# Mutating a nanobody against a bacterial DUF5615 protein

The starting design was a 123-residue nanobody (VHH) that sat against its target, a bacterial DUF5615 domain-containing protein, through CDR2 and CDR3. All structures and binding effects described here were computed, not measured.

Target sequence: MQFLLDSCISSFAVRDLRSANYNALWIPEGGEDPGDEVIMRRALDENLILVTADKDFGELIFIYNKPHPAIIRLVDIPAKDQGKILLRLIEKHKDILEKKVIITVDRYRVRIRINE

Starting nanobody: QVQLVESGGGLVQAGGSLRLSCAASGATSDNPAMTWFRQAPGKEREFVAAVILSVDLTTYLPSVKGRFTISRDNAKNTVYLQMSSLKPEDTAVYYCGGSKGGDVRNPEDIFYWGQGTQVTVSS

Predicted structure:
């Protein structure tokens, strides 16, 4: 499985994923941020798991019921903790990350939504 | 059924320390968070600290942050609350709770409660 990390995800998280031998693509390494819709389409077309800290991605998916990749949303998580949390989520939920899942983590809960 | 047993409460002078334990038994494999609440006489239960087990993420009531530390021992199915720099306003019955994915700060999202352990901080 491969990951696409948007510009809101820290370089610490990118390093942590790559050090654990995961394929992690990071939007800032590709130049200018192409915007949310382009990022979503790339993740869908290339079967990448999208990792974002952006609260607004939910609007594209939940309100408009648009097709989406598997998504991990890290809401209000400190940059230094993002990589550790990602690695634990991947280990725990590897089986469901191959589905249309949205995992949202904030400081108070982990929410999992499977859209089929 | 999940059973939670708190221990470690007692009487301590202000500035002192206590370590509370919450031992869990039964079917706990799908319990996503463990939390500590407290209840002083005449007050509602107040969130103190939690650990979200799946991501090892800890959260604290602001007034205890830096003084209290939640930790866990997975081999013993036990969660600890290390309390330091205790103040008289920390006096309460402390409850351990288990959450199944709701907001750890909301007592209505806590499915399992222990019986509580008394902490009394004298001035």
């Amino acid at each position: 499985m491969q990951f696409l990390l948007d510009s809101c995800i820290s370089s610490f998280a990118v390093r942590d994923l790559r050090s654990a031998n995961y394929n992690a693509l990071w939007i800032p390494e590709g130049g200018e941020d192409p915007g949310d819709e382009v990022i979503m389409r790339r993740a869908l077309d290339e079967n990448l798991i999208l990792v974002t800290a952006d609260k607004d991605f939910g609007e594209l998916i939940f309100i408009y019921n648009k097709p989406h990749p598997a998504i991990i949303r890290l809401v209000d998580i400190p940059a230094k903790d993002q990589g550790k949390i990602l690695l634990r989520l991947i280990e725990k939920h590897k089986d469901i990350l191959e589905k249309k899942v949205i995992i949202t983590v904030d400081r108070y809960r982990v929410r999992i939504r499977i859209n089929e | 059924q999940v059973q939670l047993v708190e221990s470690g409460g007692g009487l301590v002078q202000a500035g002192g320390s206590l370590r509370l334990s919450c031992a869990a038994s039964g079917a706990t494999s799908d319990n996503p968070a463990m939390t500590w609440f407290r209840q002083a006489p005449g007050k509602e239960r107040e969130f103190v600290a939690a650990v979200i087990l799946s991501v090892d993420l800890t959260t604290y009531l602001p007034s205890v942050k830096g003084r209290f530390t939640i930790s866990r021992d997975n081999a013993k199915n036990t969660v600890y609350l290390q309390m330091s720099s205790l103040k008289p306003e920390d006096t309460a019955v402390y409850y351990c709770g288990g959450s199944k994915g709701g907001d750890v700060r909301n007592p209505e999202d806590i499915f399992y409660w222990g019986q509580g352990t008394q902490v009394t901080v004298s001035s």

In CDR2, Val55 and Leu57 lay against target Ile85, with Val55 also reaching target Leu89 and Val110, while Asp56 paired with target Arg88. Binder Ile52, Thr59, Val104 and Arg105 gathered around target Tyr108, and binder Asp103 paired with target Arg109.

Numbering is sequential along each chain and follows no antibody scheme. Every mutation was in the nanobody, and each candidate was built from and compared with the template, meaning the best design so far.

## G101S/P107G

In CDR3, Gly101 only grazed target Arg109 and Val110, and Pro107 had no consistent target contact. Replacing both was predicted to diminish binding, and no reliable placement emerged. Removing a glycine and a proline may have altered the loop's preferred shape, though neither mutation was tested alone.

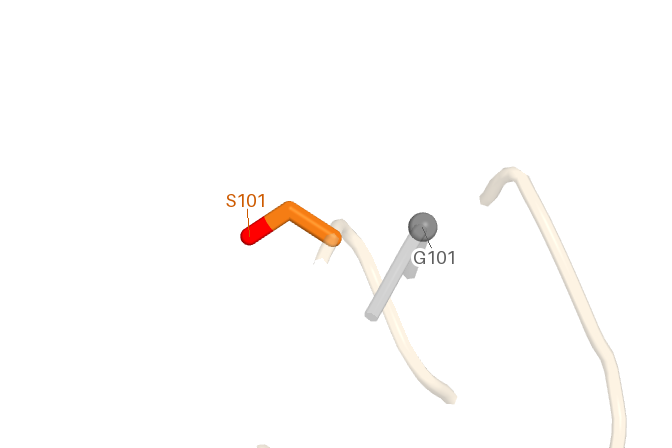
G101S, with the old residue gray and the new one orange; target residues, blue in close-ups, are too distant to appear here. In every panel, a dashed line is a polar contact in that particular model; the text counts only contacts that most of the models share.

## D103E

This mutation lengthened the CDR3 acid that formed a salt bridge with target Arg109. Computed binding went down. The candidate's contacts were uncertain, but since the charge was unchanged, the extra methylene may have fitted the loop or interface poorly.

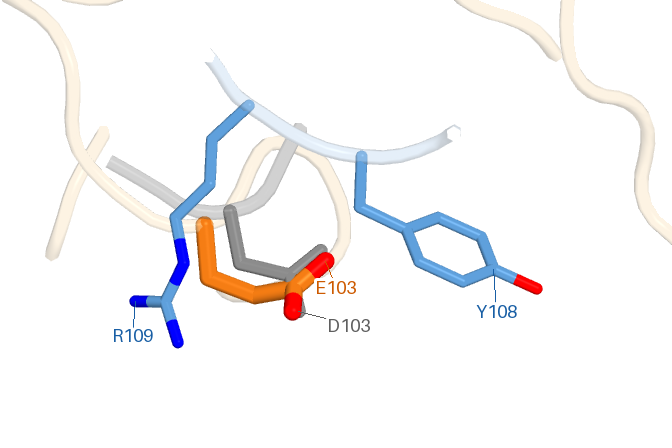
D103E beside target Tyr108 and Arg109.

## T59V/R105K

Thr59 in CDR2 hydrogen-bonded to the backbone of target Arg107, and both it and CDR3 Arg105 touched target Tyr108. The candidate was expected to be a weaker binder and could not be placed with confidence. Valine lacks the hydroxyl for that hydrogen bond, a plausible cost, although the lysine could also have contributed.

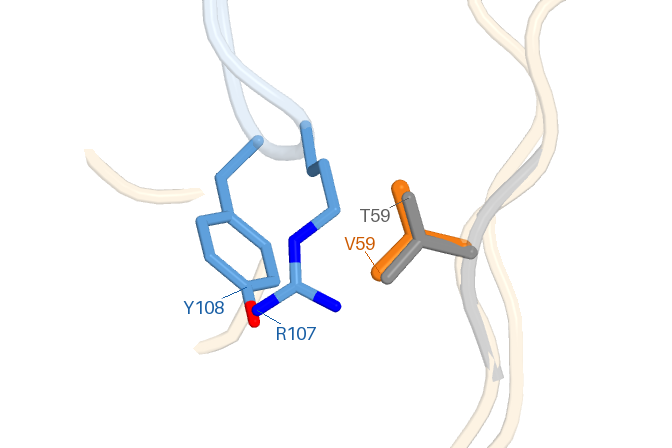
T59V overlaid on the template's pose, with target Arg107 and Tyr108.

## D56R/R105M

Asp56 formed the salt bridge with target Arg88, while Arg105 rested against target Tyr108. Predicted affinity fell with this pair, and the bound geometry was unresolved. A new arginine near both target Arg88 and binder framework Arg72 may have concentrated too much positive charge, but its effect was not separated from the methionine's.

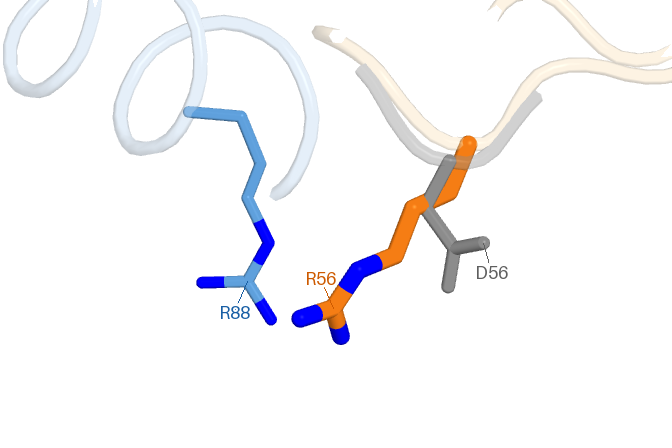
D56R beside target Arg88.

## I52F

Ile52 in CDR2 lay against target Tyr108 and Arg109. Phenylalanine there was predicted to destabilize the complex. No dependable contacts emerged, though a rigid aromatic ring may simply have been too large for the space.

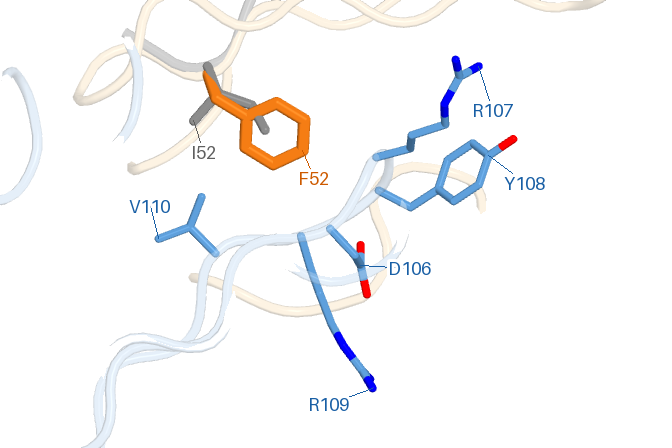
I52F with the target stretch from Asp106 to Val110.

## V104L

Val104 in CDR3 both packed against target Tyr108 and shared a backbone-to-backbone hydrogen bond with it. With leucine, computed binding dropped and the pose became uncertain. Valine's compact, beta-branched shape favors an extended backbone, which perhaps helped align that bond.

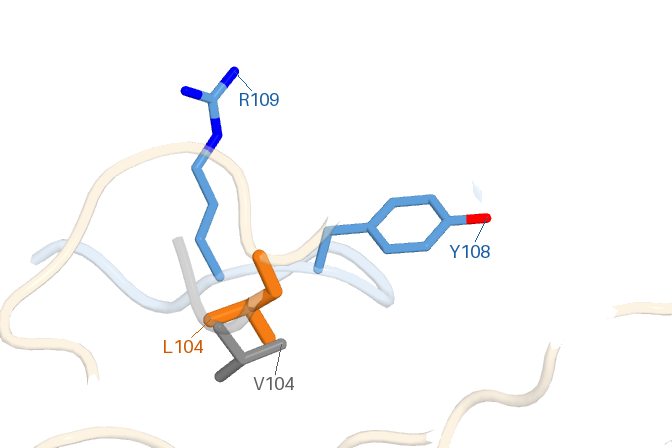
V104L near target Tyr108 and Arg109.

## D56Y/V104M

This candidate replaced Asp56, the partner of target Arg88, along with Val104 on target Tyr108. It was expected to bind more weakly and had no well-defined pose. A longer side chain at 104 may again have fitted badly, but the tyrosine's share was unknown.

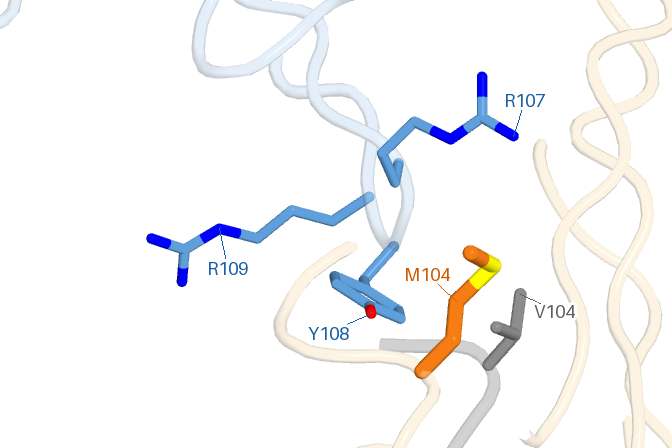
V104M with target Arg107, Tyr108 and Arg109.

## I52T/S54R

Ile52 touched target Tyr108 and Arg109, and nearby Ser54 met Lys92 on a target helix. Together the mutations were predicted to diminish binding. Without a trustworthy pose, two explanations remained plausible: threonine offered less nonpolar surface, and arginine brought positive charge toward a lysine.

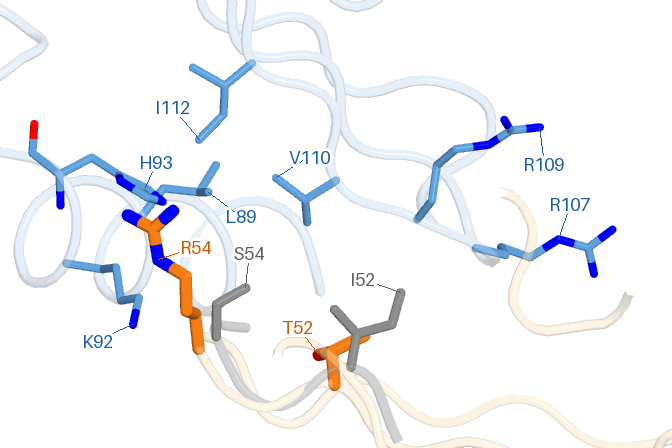
I52T/S54R overlaid on the template's pose, with target residues including Lys92, His93 and Arg109.

## R105I

Here Arg105, which leaned on target Tyr108, was changed alone. Predicted affinity fell, leaving the new contacts unclear. The candidates carrying lysine or methionine here had also lost ground, suggesting that arginine's flat guanidinium group suited the aromatic ring better than charge or hydrophobicity alone.

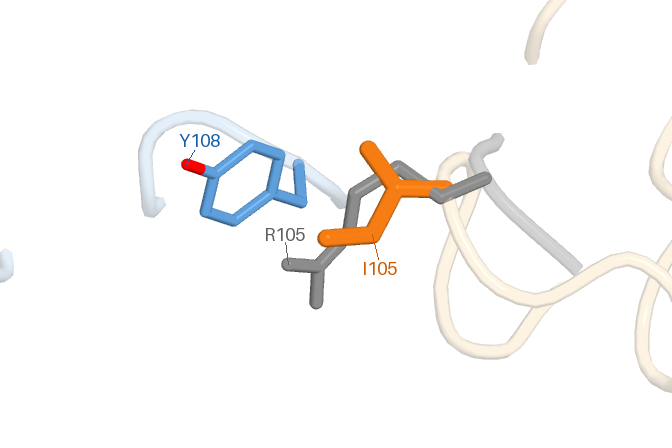
R105I beside target Tyr108.

## L57T

Leu57 in CDR2 contacted both Ile85 on a target helix and Arg107 in a target loop. Threonine was predicted to destabilize the complex, and no clear binding mode was found. A short, polar side chain probably covered this partly nonpolar surface less well.

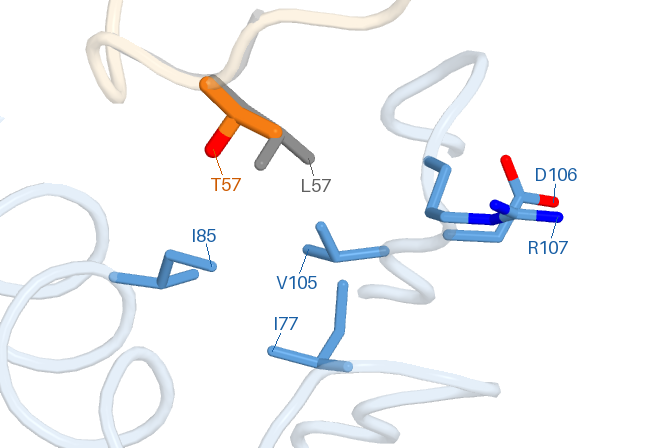
L57T overlaid on the template's pose, with target residues including Ile85 and Arg107.

## L57F

The same leucine, spanning target Ile85 and Arg107, became phenylalanine. Computed binding was about unchanged, and the starting design remained the template. Phe57 kept the Arg107 contact but lost Ile85, and binder Val55 lost target Val110. The site apparently tolerated a larger hydrophobic group without benefiting from it.

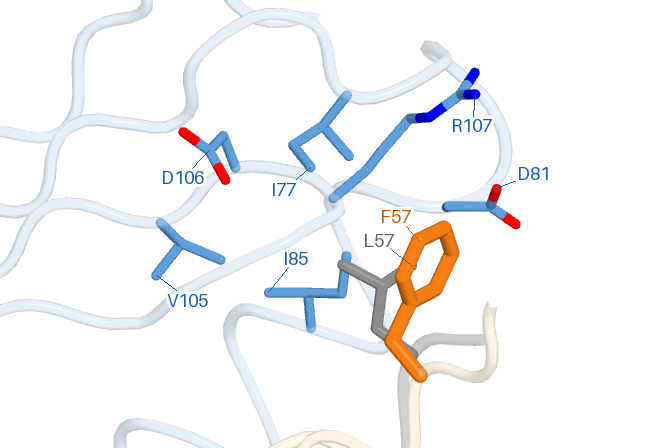
L57F among target residues including Ile77, Ile85 and Arg107.

## L57P

Proline next replaced Leu57 against target Ile85 and Arg107. This candidate was expected to be a weaker binder, and its position on the target was unsettled. Proline restricts the backbone and removes its amide hydrogen, so it may have distorted CDR2.

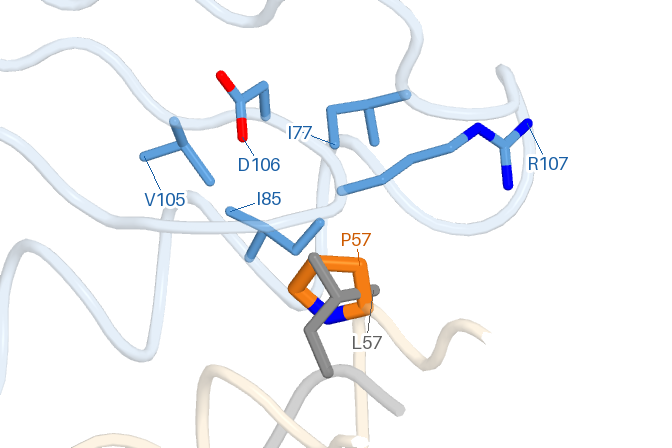
L57P near target Ile77, Ile85 and Val105 through Arg107.

## G101D

Gly101, in marginal contact with target Arg109 and Val110, became aspartate. Predicted affinity rose, and the candidate became the template.

Asp101 only brushed target Arg109, Val110 and Arg111, while binder Asp103 lost its salt bridge to Arg109, so the contacts did not explain the gain. Longer-range attraction to the two arginines was one possibility.

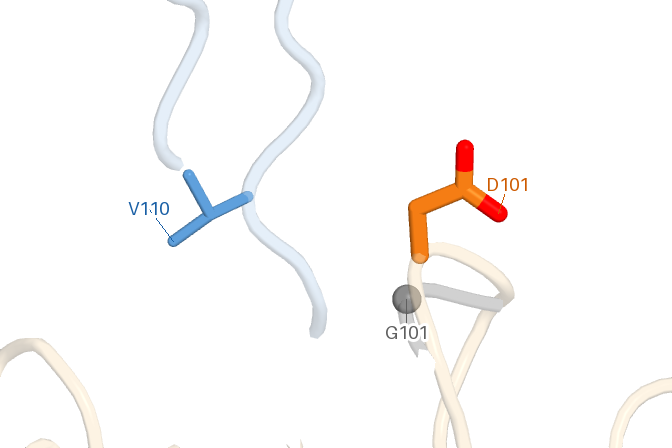
G101D beside target Val110.

## D56S/G102A

In the new template, Asp56 still paired with target Arg88, and CDR3 Gly102 skimmed target Tyr108 and Arg109. Computed binding went down sharply when both were replaced, with no credible pose. Serine gave up both charge and size, and alanine may have strained a turn that needed glycine, but the two effects could not be separated.

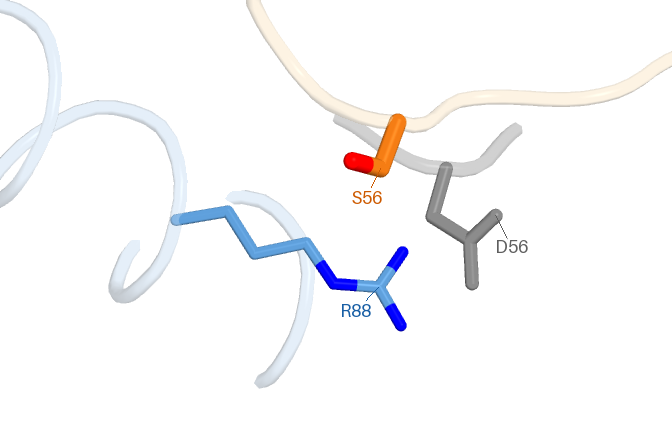
D56S beside target Arg88.

## L57I/D101Q

Leu57 now touched only target Arg107, and Asp101 lay loosely by target Arg109, Val110 and Arg111. The pair was predicted to boost binding, and both mutations were carried forward.

Ile57 kept Arg107 and regained target Ile85. Gln101 packed against Arg111 and hydrogen-bonded to the backbone of target Ile112, probably because its longer, amide-tipped side chain could reach that strand. Both positions gained contacts, so neither could take sole credit.

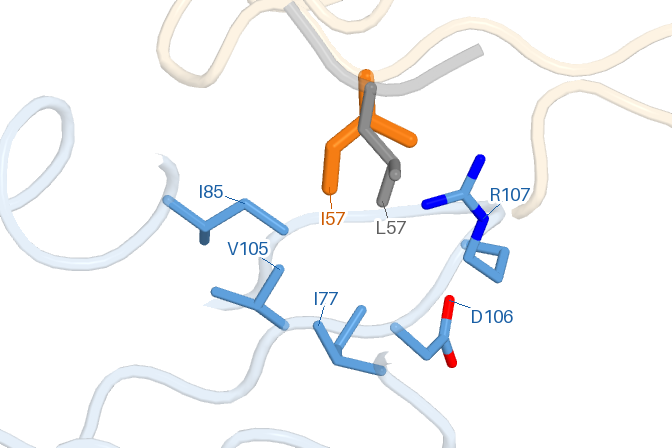
L57I with target residues including Ile77, Ile85 and Arg107.

## T59R/V104P

Thr59 and Val104 hydrogen-bonded to the target backbone at Arg107 and Tyr108, respectively, and both touched Tyr108. Replacing them was predicted to destabilize the complex severely, and no reliable arrangement emerged. Proline cannot donate a backbone hydrogen bond and arginine is a poor stand-in for a short hydroxyl side chain, so both attachments may have been disrupted.

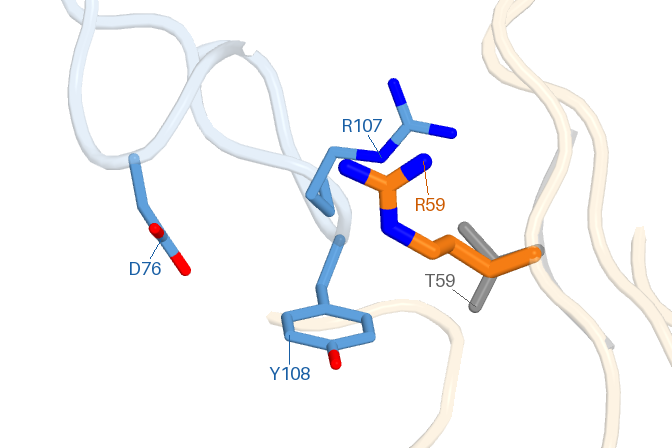
T59R overlaid on the template's pose, with target Asp76, Arg107 and Tyr108.

## D56W

Asp56, salt-bridged to target Arg88, was now mutated on its own. Predicted affinity held about level, and the template kept aspartate.

Trp56 still lay against Arg88, without the salt bridge. Binder Val55 gained a backbone hydrogen bond to Arg88, the contact with target Val110 passed from Val55 to binder Ile52, and binder Arg72 was no longer close to Arg88. These shifts may have offset the lost charge pair, which cautioned against blaming that loss alone for the earlier results at 56.

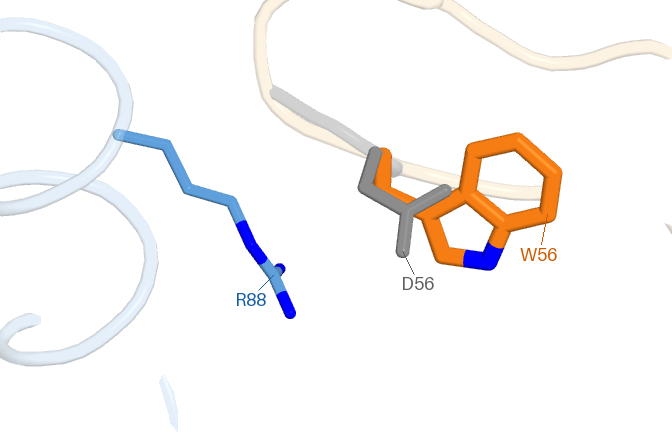
D56W beside target Arg88.

## I52L/S54V

Ile52 rested on target Tyr108 and Arg109, and Ser54 on target Lys92. This candidate was expected to be a much stronger binder and became the template.

Leu52 and Val54 touched the same residues as their predecessors, so new partners did not account for the gain. Leucine may have fitted more comfortably, and valine may have better covered the lysine's hydrocarbon stem. Neither mutation was tested alone.

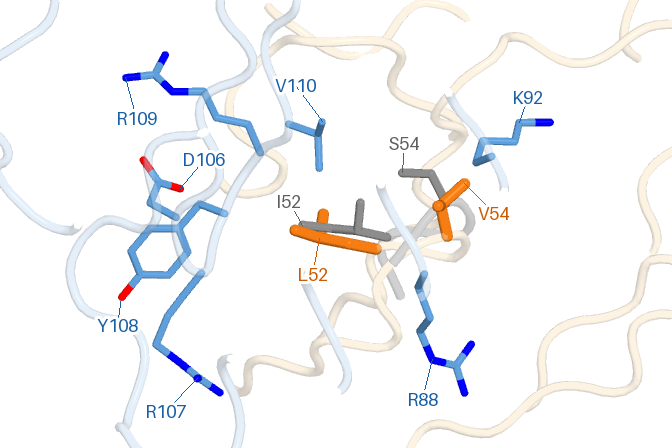
I52L/S54V with target residues including Lys92, Tyr108 and Arg109.

## The resulting design: I52L/S54V/L57I/G101Q

Best design overall: QVQLVESGGGLVQAGGSLRLSCAASGATSDNPAMTWFRQAPGKEREFVAAVLLVVDITTYLPSVKGRFTISRDNAKNTVYLQMSSLKPEDTAVYYCGGSKQGDVRNPEDIFYWGQGTQVTVSS

Its predicted affinity was far above that of the start, and its interface was modelled with confidence. Gln101 lay against target Arg111 and Ile112. Among unmutated binder residues, CDR1 Asn31 now hydrogen-bonded to target His93 and touched target Val110, Thr58 made a backbone hydrogen bond to target Arg107, and Asp103 rested on target Tyr108.

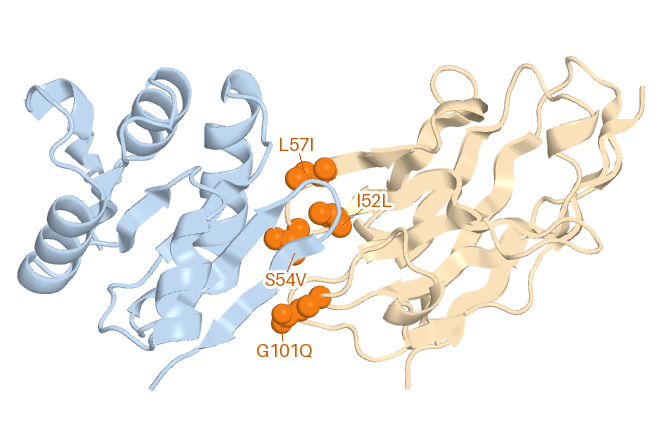
The whole final complex, with the target pale blue, the binder pale orange and side chains that differ from the start as orange spheres.

## What the predictions favored

Target Tyr108 and its neighbors formed the center of the interface. Around them, the predictions favored keeping binder Thr59 and Val104, with their hydrogen bonds to the target backbone, along with Asp103 and Arg105. At binder position 101, the best design used glutamine to reach the backbone of target Ile112.

In CDR2, they favored moderately sized aliphatic side chains: Leu52 against target Tyr108 and Arg109, Val54 against target Lys92, and Ile57 beside the unchanged Val55 on target Ile85. The four retained residues arrived in pairs, so their support was joint. Facing target Arg88, aspartate and tryptophan served about equally at binder position 56.

The predictions disfavored phenylalanine at binder position 52, threonine or proline at 57, longer side chains at 103 or 104, and isoleucine at 105. Less directly, the paired mutations argued against replacing binder Gly102 or pointing new arginines at target Arg88 and Lys92.